# Designing a minibinder for a RelE/ParE family toxin

How do you bind a helix whose oily side chains lie among charged ones? A binder must cover the nonpolar patches without stripping water from charges that it cannot pair. That is the problem at this site on a type II toxin-antitoxin system RelE/ParE family toxin from Bacteroidota.

Target sequence: MAKEIIWSKRALKDRFQILEYWINRNQSSSFSKKLDLIFLQKIKLLSLYPHIGKKTNFDSIRIKVVNNYLIFYEISETHIYILSIKDGRQNPMEFKNI

Starting binder, 92 residues: SARDVERVERSFVLFLRLFDDVYREYQRLRHISEADYVDVLLEMTASFLRRYRGNPGLIDFMNRKIARFARRLGLDPAELVRRLLELAREAA

Co-folded model of the target and the binder:
């Protein structure tokens, strides 16, 4: 049975900040819309295949790489919680506080 | 400059259209808390207001757009604008 997807407030804010960045840079929503569709497509796969993401130091938390972005998510019995989305080109020290 | 103002206005309009798209996703899928959606909308709009606080015309433009957007969602525009202005006054 597919797990339910829940977006945290932090992840929702990260998502909008990423999309706004590309709107502002490009003065167009075209790339932001394409990127967002990819985010949603890859997250849908996590509902069926929760363990395909990279392991972290926290047993229930994994990372799905999408383009240059890292989607941090938590697996429970019934849900996939989308915790945050980080730019994978950031300094690794910035990932300490998931 | 007038060109810089137009660029900011365009970005803000496109930004709100993106929020509209995500609201329709919420209505269909229920993967997002409506309260969180509203909070994020206001927090990000407050960032726009703080960034451009030296330009009253842009502030007025953004407040009018948020009020119109709130009405489309069935929310109280005056309450959302009040919350927005409170958030914009807070230190970053």
């Amino acid at each position: 049975m597919a797990k339910e997807i829940i977006w945290s407030k932090r992840a929702l804010k990260d998502r909008f900040q990423i999309l706004e960045y590309w709107i502002n840079r490009n003065q167009s929503s075209s790339f932001s819309k394409k990127l967002d569709l990819i985010f949603l497509q890859k997250i849908k796969l996590l509902s069926l295949y929760p363990h395909i993401g990279k392991k972290t130091n926290f047993d229930s938390i994994r990372i799905k790489v999408v383009n240059n972005y890292l989607i941090f998510y938590e697996i429970s019995e019934t849900h996939i919680y989308i915790l945050s989305i980080k730019d994978g080109r950031q300094n690794p020290m910035e990932f300490k506080n998931i | 400059s007038a060109r810089d103002v137009e660029r900011v206005e365009r970005s803000f309009v496109l930004f709100l259209r993106l929020f509209d798209d995500v609201y329709r996703e919420y209505q269909r899928l229920r993967h997002i808390s409506e309260a969180d959606y509203v909070d994020v909308l206001l927090e990000m709009t407050a960032s726009f207001l703080r960034r451009y606080r030296g330009n009253p015309g842009l502030i007025d433009f953004m407040n009018r757009k948020i009020a119109r957007f709130a009405r489309r969602l069935g929310l109280d525009p005056a309450e959302l604008v009040r919350r927005l202005l409170e958030l914009a006054r807070e230190a970053a």

All structures and binding outcomes here are computer predictions, with nothing measured in the lab.

Two binder helices and their connecting loop face the site. The target offers nonpolar L12, F16, L19 and I23, positive K9, K13 and R15, negative E20 and D36, and a strand carrying I5 and W7. Each mutant makes one replacement in the incumbent, the best design so far, and is compared with it.

## M to A at position 44

Predicted binding deteriorates sharply with this replacement. In the binder's second helix, M44 lies against target F16 and Q17, whereas alanine keeps no consistent contact. Shortening the side chain probably uncovers part of the F16 ring, so methionine stays.

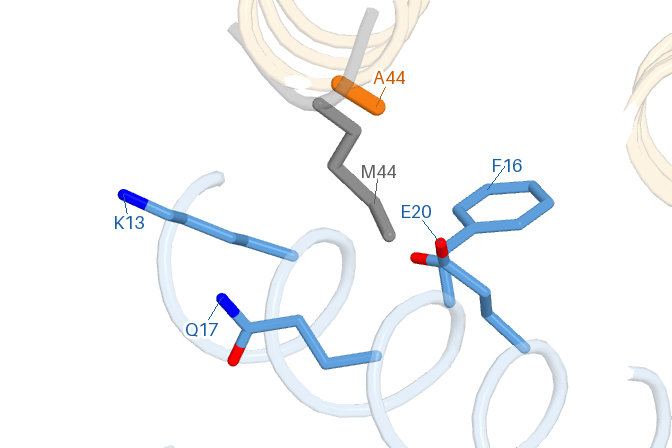
M to A at binder position 44, with the old side chain gray, the new one orange, and target K13, F16, Q17 and E20 blue. The close-ups each come from a single predicted structure, whose polar contacts are dashed; the text goes by what most predictions agree on, which may be fewer bonds.

## E to K at position 43

The change seems to hurt predicted binding badly. E43, in the second helix, forms salt bridges with target K9 and K13. Lysine loses both and is probably repelled. Binder D36 gains a bridge to K9, but other contacts with target K9 and W7 disappear. Glutamate stays.

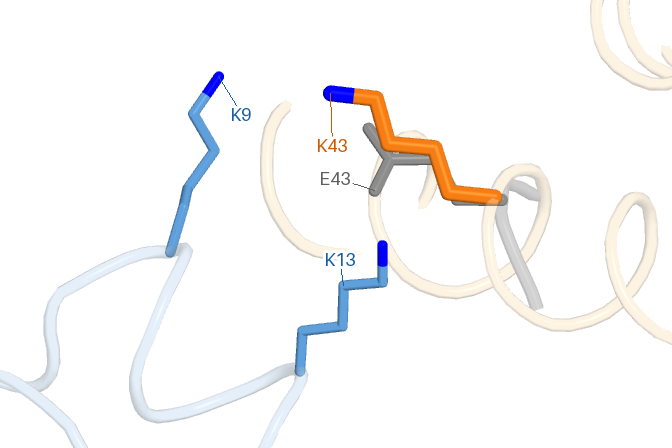
E to K at binder position 43, with target K9 and K13.

## H to F at position 31

Given this replacement, the model expects greatly diminished binding. H31, in the binder's loop, touches target I5 and makes a backbone-to-backbone hydrogen bond with W7. Phenylalanine keeps both and adds packing against W7, so the contacts do not explain the loss. Histidine remains.

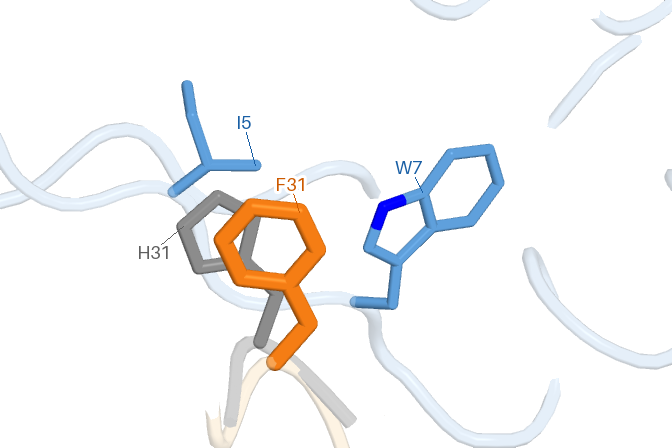
H to F at binder position 31, with target I5 and W7.

## E to K at position 25

This mutant's predicted grip is looser than before. E25, in the first helix, bridges to target R15 and rests against L40, though it also sits near the like-charged target D36. Lysine only grazes target L37, and binder R7 and H31 lose hydrogen bonds. The R15 pairing apparently outweighs any repulsion from D36, and glutamate is kept.

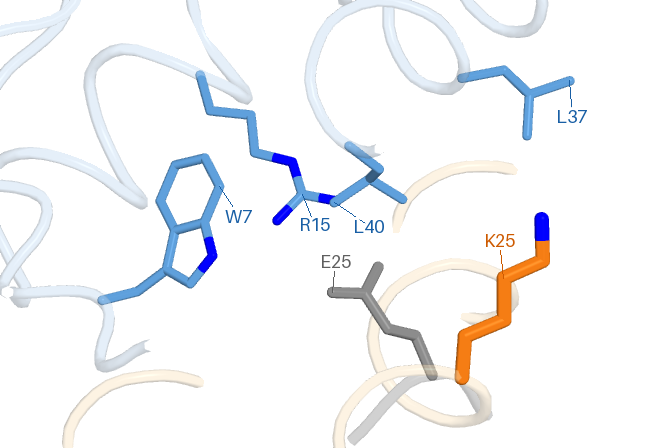
E to K at binder position 25, with target W7, R15, L37 and L40.

## Y to L at position 37

The mutant is expected to keep about the incumbent's affinity. Y37, in the second helix, only brushes target L12 and F16, while leucine settles against both. Although leucine suits this oily patch, the added contact brings no clear gain, and tyrosine stays.

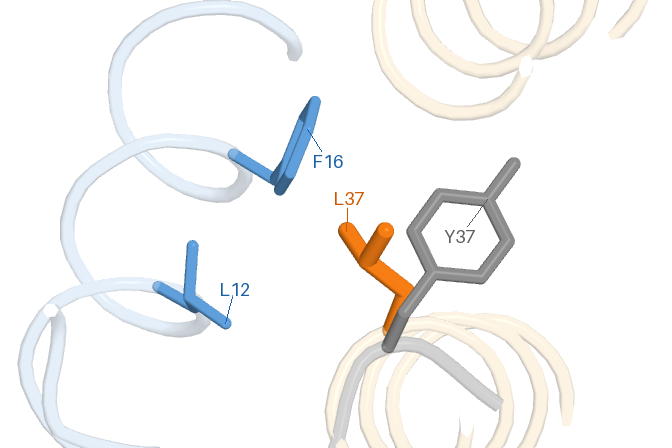
Y to L at binder position 37, with target L12 and F16.

## D to W at position 39

The prediction places this mutant far below the incumbent. D39, in the second helix, forms a salt bridge with target K9. Tryptophan still touches K9 but cannot pair with its charge. Binder E43 also loses its K9 bridge, and H31 its backbone bond to target W7. Bulk seems a poor substitute for charge here, so aspartate stays.

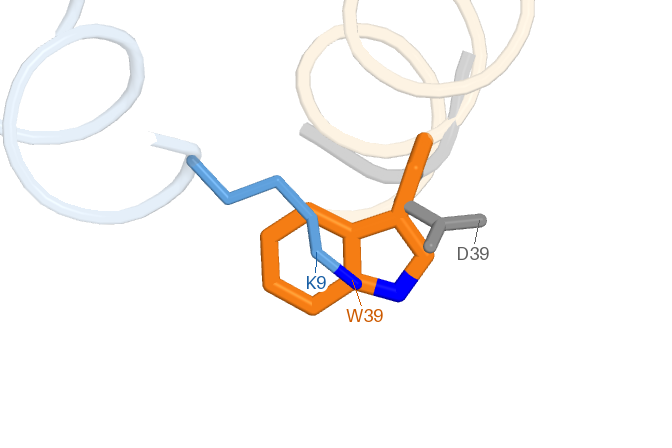
D to W at binder position 39, with target K9.

## F to I at position 19

Predicted binding persists essentially unchanged. Both side chains reach from the first helix to target F16, and binder Y37 gains contact with that ring in the mutant. Nonpolar contact appears sufficient without a second aromatic ring. The incumbent keeps F19.

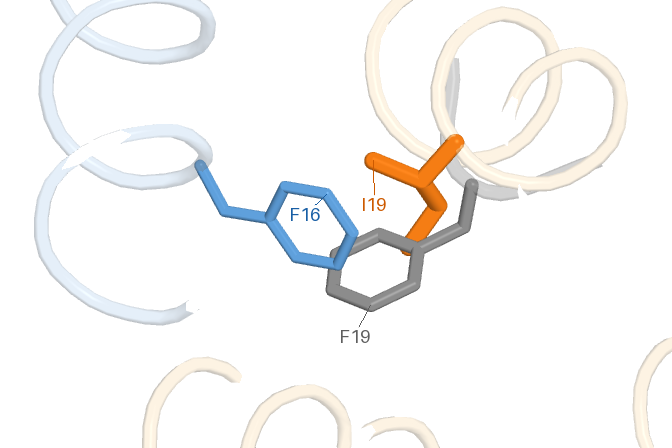
F to I at binder position 19, with target F16.

## R to M at position 10

The replacement seems to hurt binding in the model. R10, in the first helix, hydrogen-bonds to the backbone of target Q27, in a loop. Methionine has no side-chain donor and hardly reaches Q27. The missing bond is the likely cost, and arginine remains.

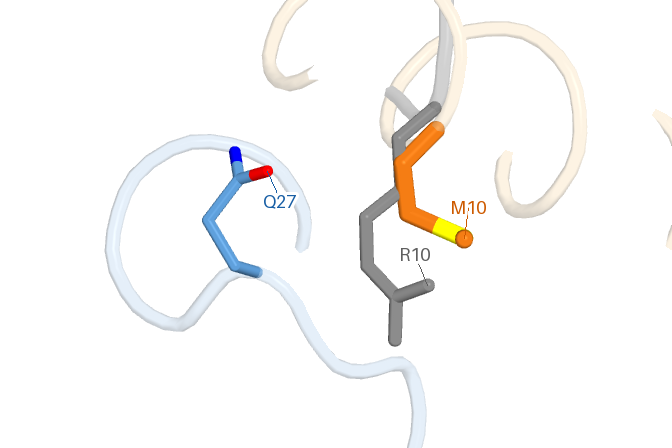
R to M at binder position 10, with target Q27.

## F to L at position 15

With leucine here, the model expects improved binding. Both side chains, in the first helix, lie against target E20, so the contacts offer no clear explanation. A smaller, more flexible residue may fit better beside the glutamate. This mutant becomes the incumbent, carrying L15 forward.

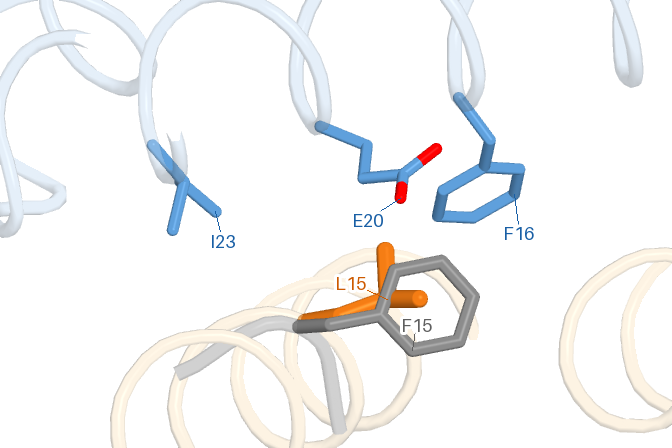
F to L at binder position 15, with target F16, E20 and I23.

## S to N at position 11

The modelled grip is about as tight as before. S11, in the first helix, hydrogen-bonds to target N24 and Q27. Asparagine keeps the N24 bond and trades the other for contact with target I23. The exchange looks roughly even, and serine stays.

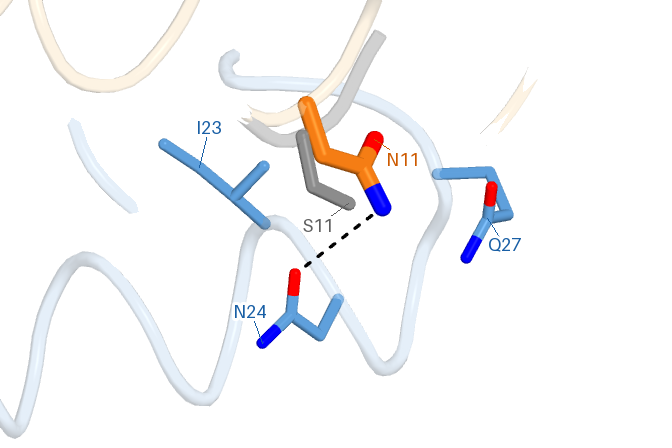
S to N at binder position 11, with target I23, N24 and Q27.

## L to A at position 15

This mutant is predicted to lose much of its affinity. Where binder L15 rests against target E20, alanine only skims E20 and I23. With leucine ahead of both phenylalanine and alanine, the position seems to favor an intermediate size that fills the space without crowding it. Leucine stays.

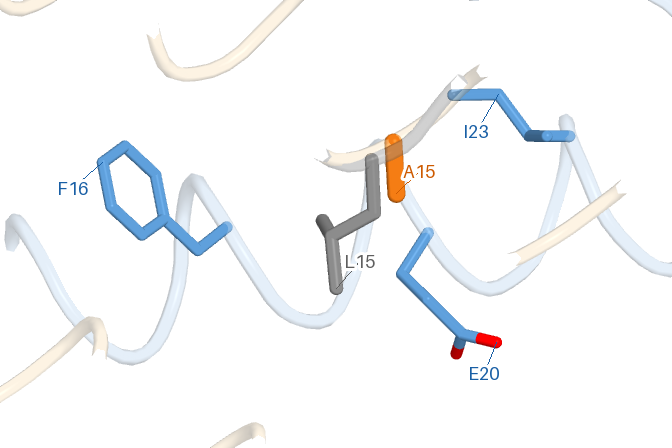
L to A at binder position 15, with target F16, E20 and I23.

## D to E at position 21

The calculation puts this mutant level with the incumbent. D21, in the first helix, scarcely reaches target K33, while the longer glutamate forms a salt bridge with it. Salt bridges can be worth little when water competes for both charges, which may apply here. Aspartate remains.

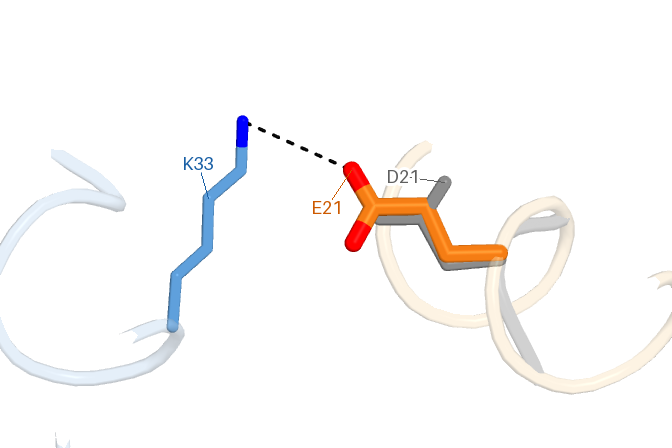
D to E at binder position 21, with target K33.

## L to I at position 14

Binding probably deteriorates, according to the model. L14, in the first helix, contacts target I23 and S28, while isoleucine contacts I23 and S29. The two are isomers, but isoleucine branches closer to the backbone, which may suit both the helix and this surface less well. Leucine stays.

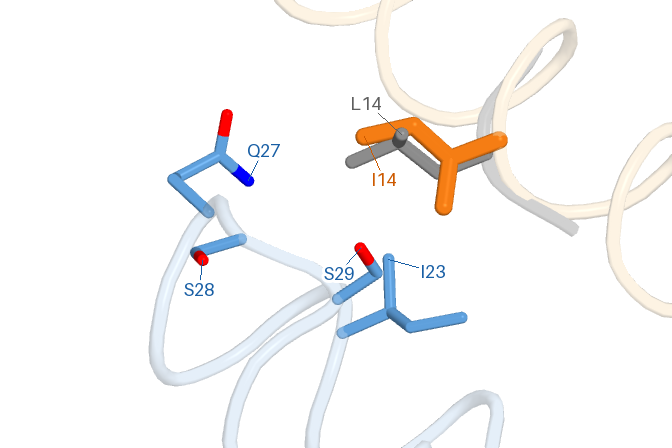
L to I at binder position 14, with target I23, Q27, S28 and S29.

## H to S at position 31

The change seems to do little to predicted binding. Serine gives up the loop's contact with target I5 but keeps the backbone bond to W7. Side-chain packing thus looks dispensable here. Phenylalanine also kept that bond, so its poor showing may reflect bulk or altered loop preferences. The incumbent retains H31.

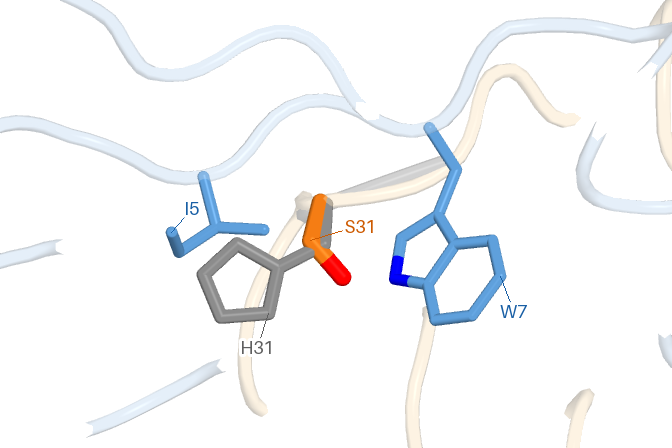
H to S at binder position 31, with target I5 and W7.

## L to K at position 18

Given lysine, the model expects largely unaltered binding. L18, in the first helix, contacts target L19 and I23. Lysine lies along target F16 and L19 and bridges to target D36, but approaches the positive R15. Its hydrocarbon stem may stand in for leucine while the charge effects offset each other. Leucine remains.

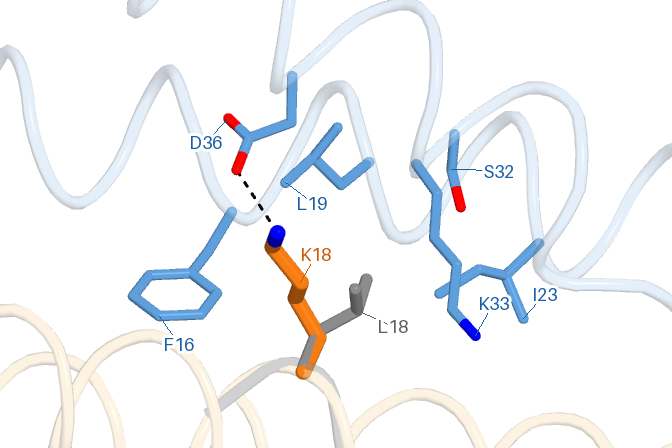
L to K at binder position 18, with target F16, L19, I23, S32, K33 and D36.

## S to R at position 11

The predicted grip is neither clearly tighter nor looser. Arginine keeps serine's hydrogen bond to target N24 and lies against Q27 instead of bonding to it. Binder R7 and F48 lose their respective contacts with target Q27 and E20. Serine, asparagine and arginine all bond to N24, perhaps explaining their similar results. Serine stays.

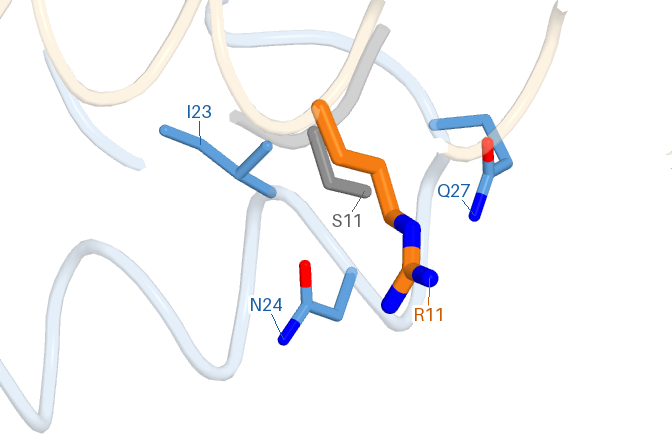
S to R at binder position 11, with target I23, N24 and Q27.

## F to N at position 48

This mutant is expected to gain affinity. F48, in the second helix, lies against target E20, whereas asparagine hydrogen-bonds to it. Binder L18 also gains contact with target K33. An amide donor plausibly suits the carboxylate better than a nonpolar ring does. The mutant becomes the incumbent.

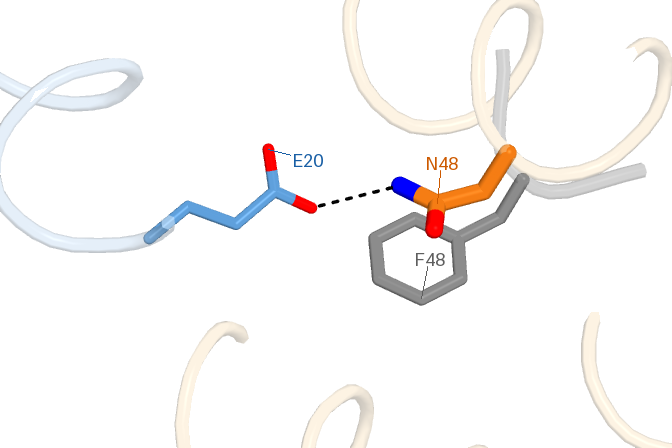
F to N at binder position 48, with target E20.

## The final design

The best design carries two replacements, F to L at position 15 and F to N at position 48, both beside target E20. It is predicted to bind better than the start, through a confidently modelled interface.

Final binder: SARDVERVERSFVLLLRLFDDVYREYQRLRHISEADYVDVLLEMTASNLRRYRGNPGLIDFMNRKIARFARRLGLDPAELVRRLLELAREAA

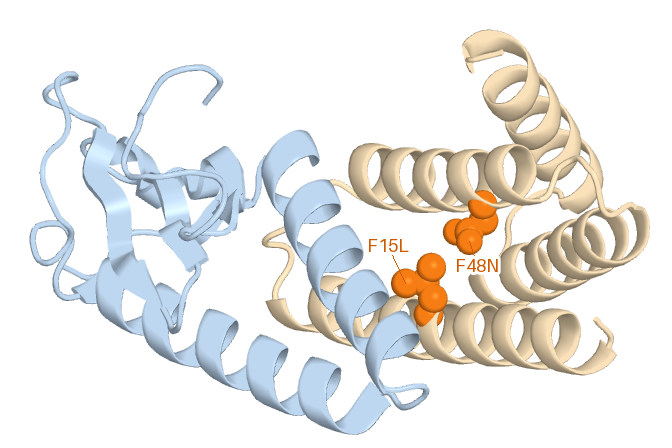
The final complex, with the target pale blue, the binder pale orange, and side chains that differ from the start as orange spheres.

## What this target wants

The predictions favor nonpolar cover for target F16 and I23. Keep methionine at binder position 44 and leucine at 14, with V22, I32 and V40 retained as untested parts of the nonpolar face. Beside target E20, they favor leucine at binder position 15 and a hydrogen-bonding asparagine at 48, each over phenylalanine.

They also favor acids at binder positions 39 and 43 for target K9 and K13, and at 25 for target R15. Arginine is preferred to methionine at binder position 10, although its bond to target Q27 is not evident in the final model. The binder's loop can meet the backbone of target W7 with histidine or serine at 31. Binder positions 11, 18, 19, 21 and 37 tolerate the replacements tried, without clear gain.

In the binder, the predictions argue against lysine at 25 or 43, tryptophan at 39, phenylalanine at 31, isoleucine at 14, and trimming 15 or 44 to alanine.